Biochemist: The target is an archaeal phosphoribosyl-ATP pyrophosphatase, an enzyme of histidine biosynthesis. Its site is a largely hydrophobic helical surface, edged by charged residues and a loop.

The target sequence is MAESVILEEVFRVLEDRRIHPREGSYVSGLMAKGLRGILEKVSEEAGELVEAAEFKGEGEVVHEAADLIFHVMVLLAYKQIPLEKVFRELKERRKPR

The starting 63-residue minibinder is SEEEREIIRLLAELVDYQGNPDAALMKKLKAKAPAIERFLAESKSKSLFAAYFARQYKKAMSQ

A model of the two together, with the target as the first chain:
Amino acid sequence: MAESVILEEVFRVLEDRRIHPREGSYVSGLMAKGLRGILEKVSEEAGELVEAAEFKGEGEVVHEAADLIFHVMVLLAYKQIPLEKVFRELKERRKPR
Amino acid sequence: SEEEREIIRLLAELVDYQGNPDAALMKKLKAKAPAIERFLAESKSKSLFAAYFARQYKKAMSQ
């Protein structure tokens, strides 16, 4: 299964949590804090990835990278930006300059 | 496949509960455990998110 398909299915769950907030949901709670709260979390996770890359092992780097990507997707879902637009942007960058 | 998409949705829900599923989600996870474990075993070396899911799944099943 392609990674993009995995990310799209995760993204659909995140969109559902925006539309149907649930008690106990981490994502629903983060979205309830608003854009600033989401942005602070993205920044925090980016810092954790940097720390893992500098001081920790491969397993921790993979975990923090996935966690950062997850929170970027929370941001996109919150702002109602289709994940497919990110994939389109990355596809355009594959072209030689 | 549709089965793999359902498994991914369950694992995404598990991530949303930070590996601490409620009773309803735990029931769904246990009902599909052989398929989930097969998906994770086949995907963990090929997908960054599959490795992430595996960590959350192990946490949930150890409770």
């Amino acid at each position: 299964m392609a990674e993009s398909v995995i990310l799209e299915e995760v993204f659909r769950v995140l969109e559902d949590r925006r539309i149907h907030p649930r008690e106990g949901s981490y994502v629903s709670g983060l979205m309830a804090k608003g854009l600033r709260g989401i942005l602070e979390k993205v920044s925090e996770e980016a810092g954790e990835l940097v720390e893992a890359a500098e001081f920790k092992g491969e397993g921790e780097v993979v975990h923090e990278a996935a966690d950062l990507i997850f929170h970027v997707m929370v941001l996109l879902a919150y702002k109602q930006i289709p994940l497919e637009k990110v994939f389109r942007e990355l596809k355009e960058r594959r072209k030689p300059r | 496949s549709e089965e793999e998409r359902e498994i991914i949705r369950l694992l995404a829900e598990l991530v949303d509960y930070q590996g601490n599923p409620d009773a309803a989600l735990m029931k769904k996870l246990k009902a599909k455990a052989p398929a989930i474990e097969r998906f994770l075993a086949e995907s963990k070396s090929k997908s960054l998110f599959a490795a992430y899911f595996a960590r959350q799944y192990k946490k949930a099943m150890s409770q």

Structural biologist: All structures and outcomes here are computed, not measured. The binder's first helix lies along the target's N-terminal helix and reaches the loop around target Ser25. Its third helix covers target residues from His63 to Met73. Each step mutates the working design, the best binder so far.

Biochemist: Imagine tyrosine in place of Ile8 and methionine in place of Gln18. How does affinity compare?

Structural biologist: Predicted affinity is lower. In the first helix, Tyr8 keeps target Ile6 and Glu9 but trades Met1 for Val5. Loop residue 18 still meets target Tyr26. The ring may fit less neatly, but either mutation could be responsible.

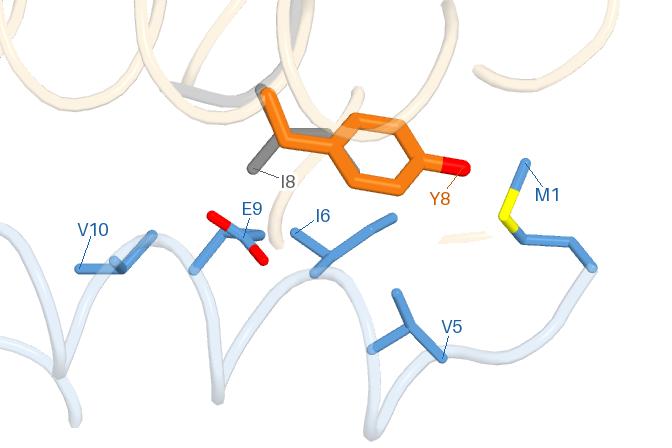
Tyrosine in place of Ile8 near target Met1, Val5, Ile6 and Glu9, with the old side chain gray, the new orange and the target blue. These views use one predicted model apiece and draw its polar contacts as dashes; the text follows the consensus of the predictions, so the two can differ.

Biochemist: Would you expect asparagine in place of Asp16, leucine in place of Phe39 and phenylalanine in place of Tyr52 to loosen the hold?

Structural biologist: Yes, greatly, with no reliable pose predicted. Asp16, late in the first helix, salt-bridges target Arg17 and hydrogen-bonds to Ser25 and the backbone of Tyr26 and Val27. Third-helix Tyr52 hydrogen-bonds to target Asp67, while second-helix Phe39 only grazes Ile6. Removing both charge and hydroxyl plausibly weakens separate anchors.

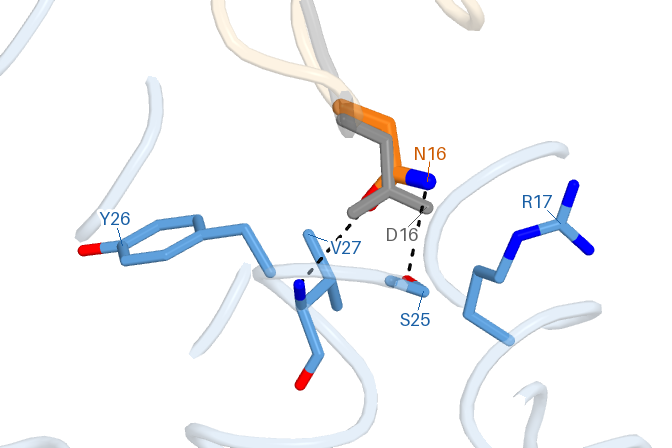
Asparagine in place of Asp16, with target Arg17, Ser25, Tyr26 and Val27.

Biochemist: Is binding worse or better with glutamine in place of Tyr17?

Structural biologist: Better, in the prediction, so Gln17 joins the working design. At the first helix's end, tyrosine rested against target Gly24 and Ser25, whereas glutamine just brushes Gly24. Contacts don't explain the gain, though a flexible polar residue may suit this loop edge.

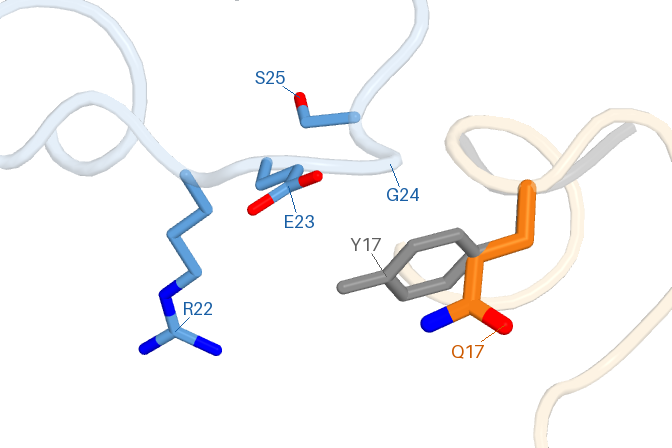
Glutamine in place of Tyr17, beside target Gly24 and Ser25.

Biochemist: Your verdict on glutamate in place of Asp16, methionine in place of Phe49 and phenylalanine in place of Arg55?

Structural biologist: Predicted to be detrimental. The longer Glu16 keeps the salt bridge but loses the hydrogen bonds to target Tyr26. In the third helix, Met49 gives up target Ala66, Ile69, Phe70 and Met73, and Phe55 lacks arginine's hydrogen bond to the target Gly59 backbone. Their separate effects are unknown.

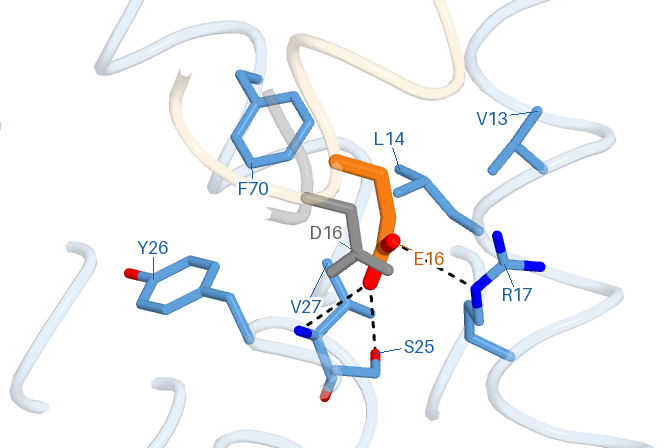
Glutamate in place of Asp16, with target Arg17, Ser25, Tyr26 and Val27.

Biochemist: With histidine in place of Gln18, how does the binder compare?

Structural biologist: It is predicted to bind worse. Both side chains lie against target Tyr26, so the contacts offer no explanation.

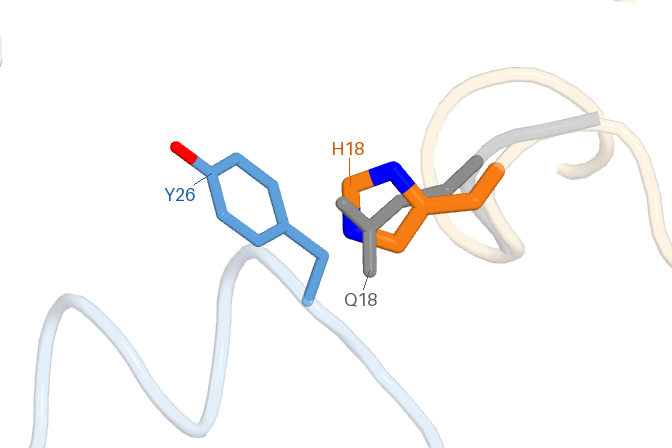
Histidine in place of Gln18, beside target Tyr26.

Biochemist: How would it fare with leucine in place of Ala12, isoleucine in place of Val15 and phenylalanine in place of Tyr52?

Structural biologist: Far worse, by prediction. In the first helix, residue 12 still meets target Val10 and Val13, and residue 15 target Phe70. Phe52 cannot hydrogen-bond to target Asp67, and binder Phe49 loses its backbone bond to target Glu3. Either the missing hydroxyl or crowding could be responsible.

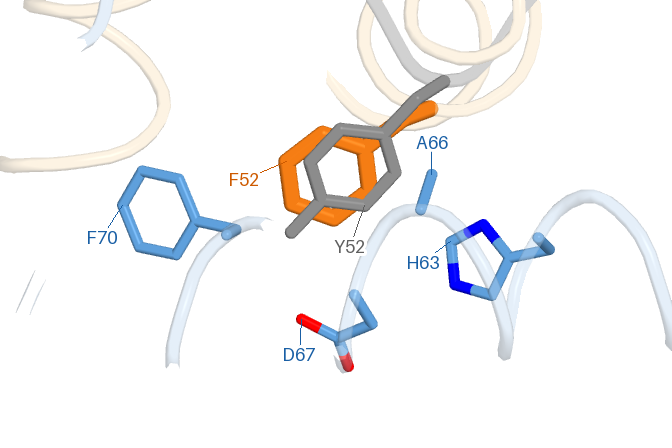
Phenylalanine in place of Tyr52, with target His63, Ala66, Asp67 and Phe70.

Biochemist: Imagine only tryptophan in place of Phe53. What happens to affinity?

Structural biologist: Predicted affinity falls sharply. This third-helix phenylalanine touches target Ile6 and Val10, but tryptophan keeps only Ile6. Binder Phe49 also loses target Val10 and its bond to Glu3, suggesting that the larger ring displaces its neighbor.

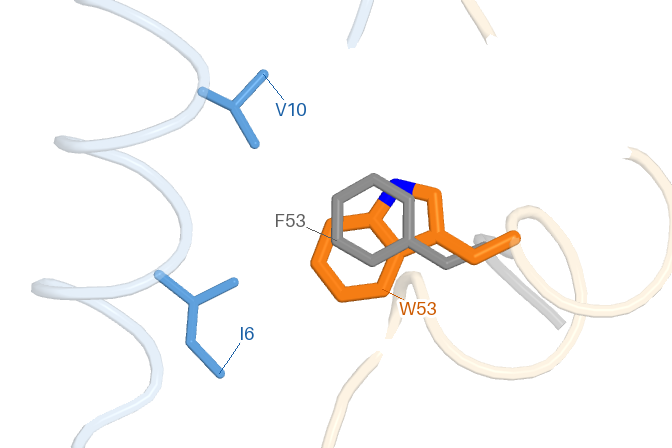
Tryptophan in place of Phe53, with target Ile6 and Val10.

Biochemist: Would leucine in place of Asp16, lysine in place of Leu48 and glutamine in place of Arg55 loosen the hold?

Structural biologist: Yes, severely: the prediction finds no convincing pose. Leucine cannot reproduce Asp16's polar network, and lysine brings charge where third-helix Leu48 covered target Val62, Ala65 and Ala66. Gln55 also shortens the side chain that reached target Gly59 and His63. Each might contribute.

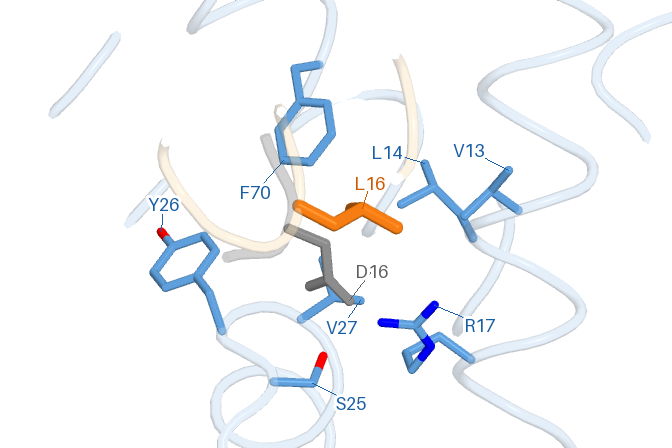
Leucine in place of Asp16, with target Arg17, Ser25, Tyr26 and Val27.

Biochemist: Is binding worse or better with glutamate in place of Ala12, isoleucine in place of Leu48 and lysine in place of Arg55?

Structural biologist: Much worse, and the predicted pose is uncertain. Glu12 would press a charge against target Val10 and Val13, my main suspect, although the subtler mutations at 48 and 55 may also cost.

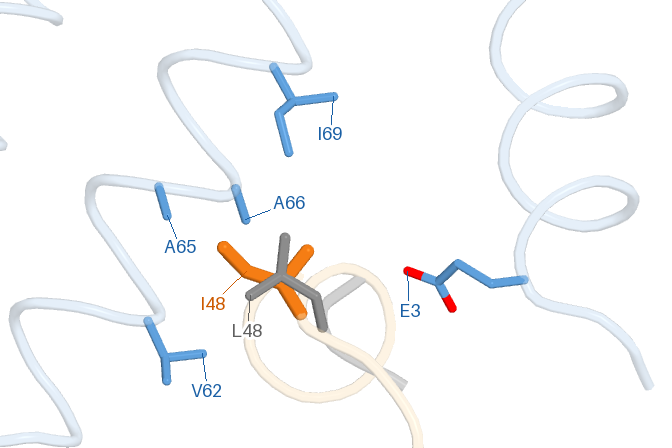
Isoleucine in place of Leu48, overlaid on the earlier pose, with target Val62, Ala65, Ala66 and Ile69.

Biochemist: Your verdict on serine in place of Glu4 and methionine in place of Ser47?

Structural biologist: Computed as detrimental. First-helix residue 4 touches target Met1 either way. Ser47, in the loop before the third helix, hydrogen-bonds to target Glu3, while methionine merely rests on Met1, Glu3 and Ile6. The added packing may not repay that bond.

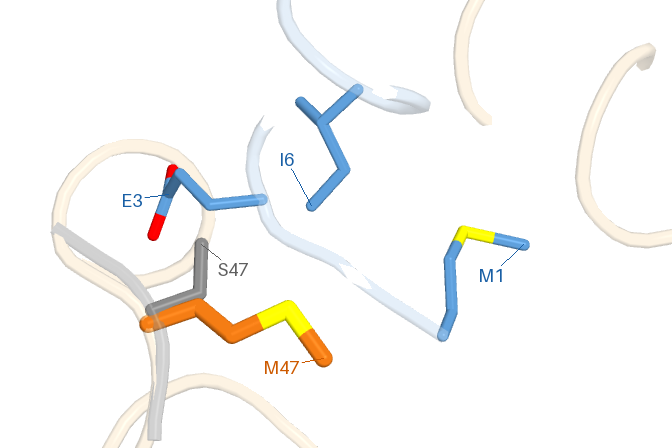
Methionine in place of Ser47, with target Met1, Glu3 and Ile6.

Biochemist: How does it compare with lysine in place of Ala41 and methionine in place of Phe49?

Structural biologist: It is predicted to bind better, and both are carried forward. Second-helix residue 41 has no steady target contact before or after. Met49 keeps the backbone bond to target Glu3 and contact with Leu7, adding Ile6 but leaving Val10, Ala66, Ile69, Phe70 and Met73. That smaller footprint doesn't explain the gain, and neither mutation can be credited alone.

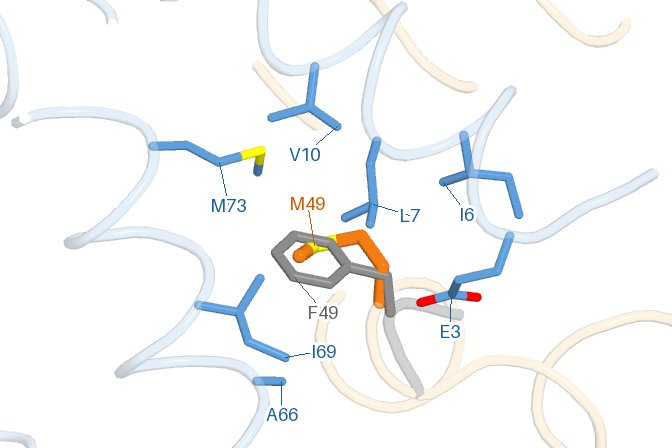
Methionine in place of Phe49, with target Glu3, Ile6, Leu7 and Val10.

Biochemist: How would it fare with tryptophan in place of Arg9, phenylalanine in place of Asp16 and methionine in place of Ala51?

Structural biologist: Likely far worse, with no dependable pose modelled. First-helix Arg9 salt-bridges target Glu9, and Asp16 target Arg17; aromatic rings can replace neither charge. Third-helix Ala51 only skimmed target Val62, so methionine's part is unclear.

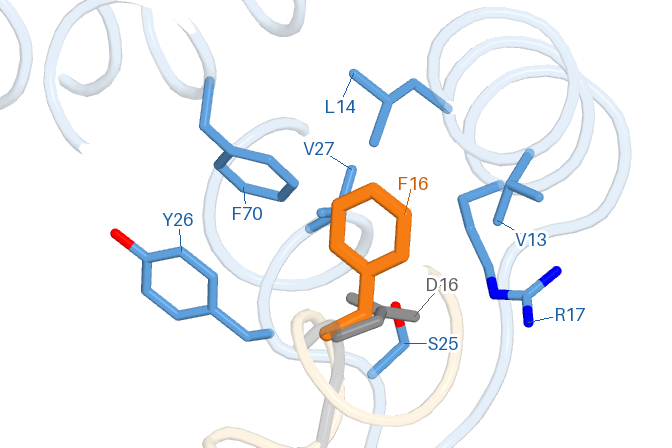
Phenylalanine in place of Asp16, overlaid on the earlier pose, with target Arg17, Ser25, Tyr26 and Val27.

Biochemist: Imagine glycine in place of Arg9 and valine in place of Phe53. How does affinity compare?

Structural biologist: Predicted affinity is much lower. Gly9 loses the salt bridge to target Glu9 and most contact with Val13, and Val53 no longer reaches target Val10. Both residues also favor helices less, which may add to the loss.

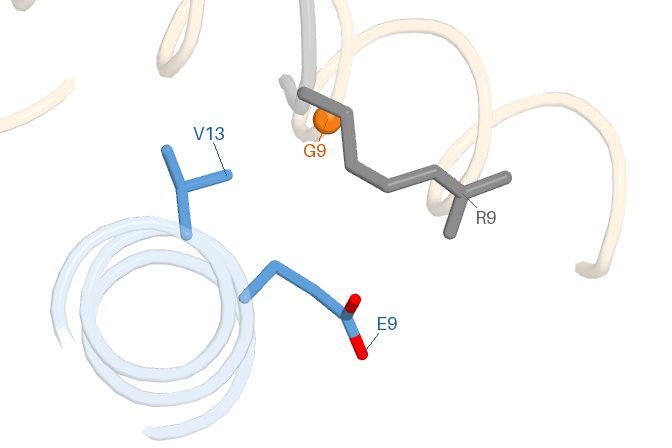
Glycine in place of Arg9, with target Glu9 and Val13.

Biochemist: Would tyrosine in place of Gln17, phenylalanine in place of Met49 and leucine in place of Phe53 loosen the hold?

Structural biologist: Yes, it is predicted to loosen. Tyr17 settles against target Gly24, and Phe49 regains its broad hydrophobic contacts, while Leu53 leaves target Val10 and only grazes Ile6. Tyrosine already fared worse than glutamine at 17, so it may account for some of this.

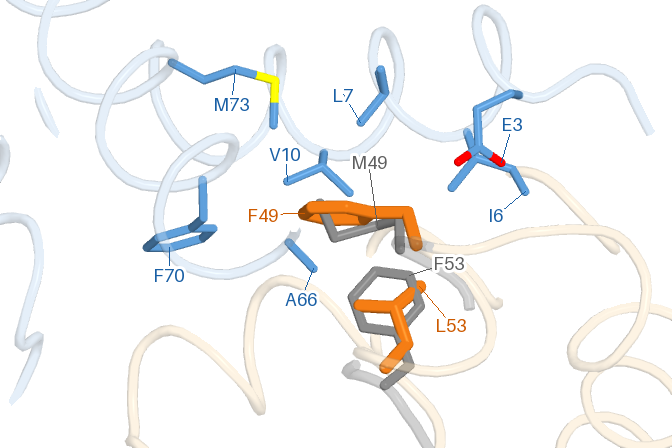
Phenylalanine in place of Met49 and leucine in place of Phe53, with target Ile6, Leu7, Val10 and Phe70.

Biochemist: Is binding worse or better with alanine in place of Lys27, tyrosine in place of Ser43 and leucine in place of Phe53?

Structural biologist: Better, as modelled, and all three enter the working design. In the second helix, residue 27 stays off the interface, but Tyr43 newly lies against target Met1 and hydrogen-bonds to its backbone. Leu53 leaves target Val10, which Met49 now reaches, and binder Leu48 gains a backbone bond to target Glu3. Tyr43 is a plausible contributor, though not isolated.

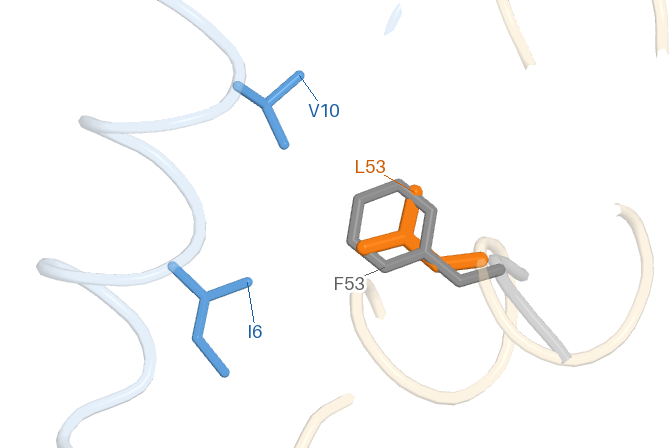
Leucine in place of Phe53, with target Ile6 and Val10.

Biochemist: Your verdict on serine in place of Asp16 and lysine in place of Leu48?

Structural biologist: Predicted to be highly detrimental, leaving the pose in doubt. Serine lacks the charge to pair with target Arg17, and lysine probably suits the nonpolar target Ala65, Ala66 and Ile69 poorly.

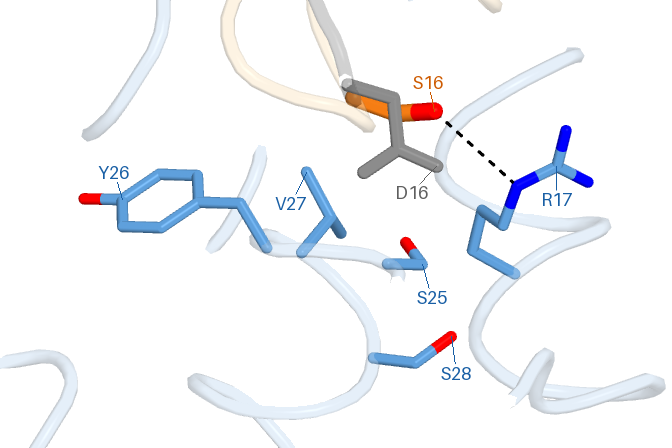
Serine in place of Asp16, with target Arg17, Ser25, Tyr26 and Val27.

Biochemist: With isoleucine in place of Met49, how does the binder compare?

Structural biologist: It is expected to bind worse. Isoleucine keeps target Ile6 and Leu7 but misses Val10, and binder residues 48 and 49 both lose their backbone bonds to target Glu3. Branching near the backbone may disturb the start of this helix.

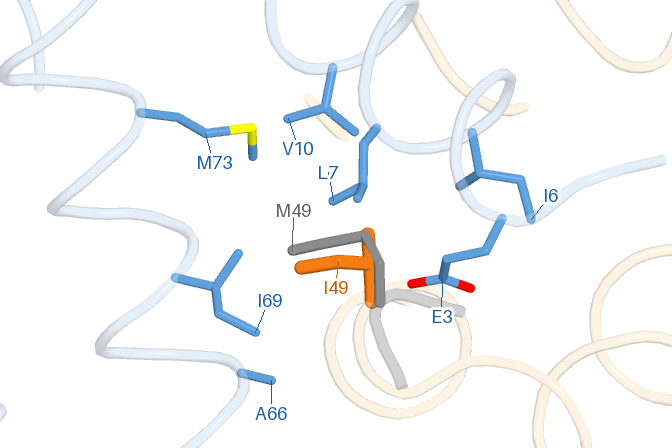
Isoleucine in place of Met49, with target Glu3, Ile6, Leu7 and Val10.

Biochemist: How would it fare with lysine in place of Arg5?

Structural biologist: About on par in the prediction, so Arg5 stays. In the first helix, lysine still touches target Glu9 but loses the salt bridge. Binder Arg9 also pairs with that glutamate, perhaps making the loss tolerable.

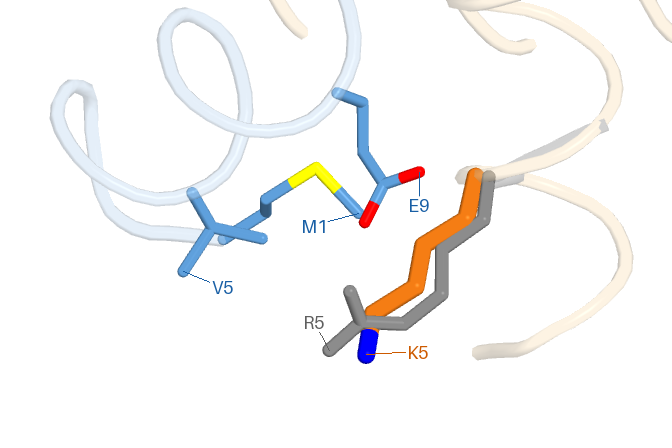
Lysine in place of Arg5, with target Met1, Val5 and Glu9.

Biochemist: Which design is best overall?

Structural biologist: The one carrying Gln17, Ala27, Lys41, Tyr43, Met49 and Leu53. It is predicted to bind far better than the start, with a confidently modelled interface.

Its sequence is SEEEREIIRLLAELVDQQGNPDAALMAKLKAKAPAIERFLKEYKSKSLMAAYLARQYKKAMSQ

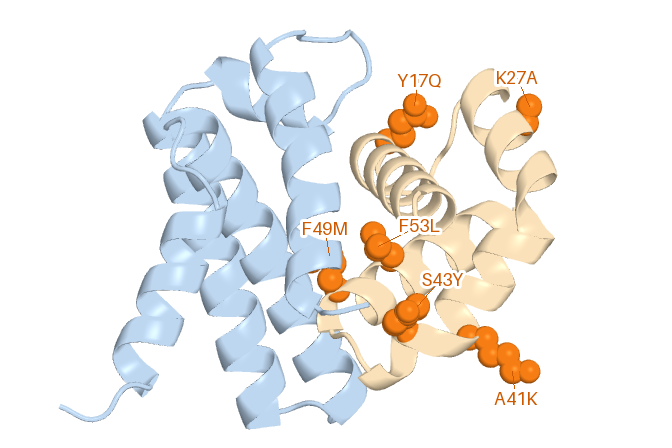
The final complex, with the target pale blue, the binder pale orange and side chains differing from the start as orange spheres.

Biochemist: So what does this target want from a binder?

Structural biologist: The predictions favor a hydrophobic center held by polar anchors. On the binder, that means Asp16 for target Arg17 and the adjoining loop, Tyr52 for target Asp67, and Arg9 for target Glu9. Ser47 and the backbone of 48 and 49 hold target Glu3. The center has Ile8, small Ala12, Val15, Leu48 and flexible Met49, with Tyr43, Gln17, Gln18 and Arg55 around the rim.

They disfavor replacing Asp16, removing Tyr52's hydroxyl, or putting charge at 12 or 48, although those mutations always came with others. The clearest warnings, from single mutations, are tryptophan at 53, isoleucine at 49, histidine at 18 and tyrosine at 17. Extra contact alone does not ensure better predicted binding.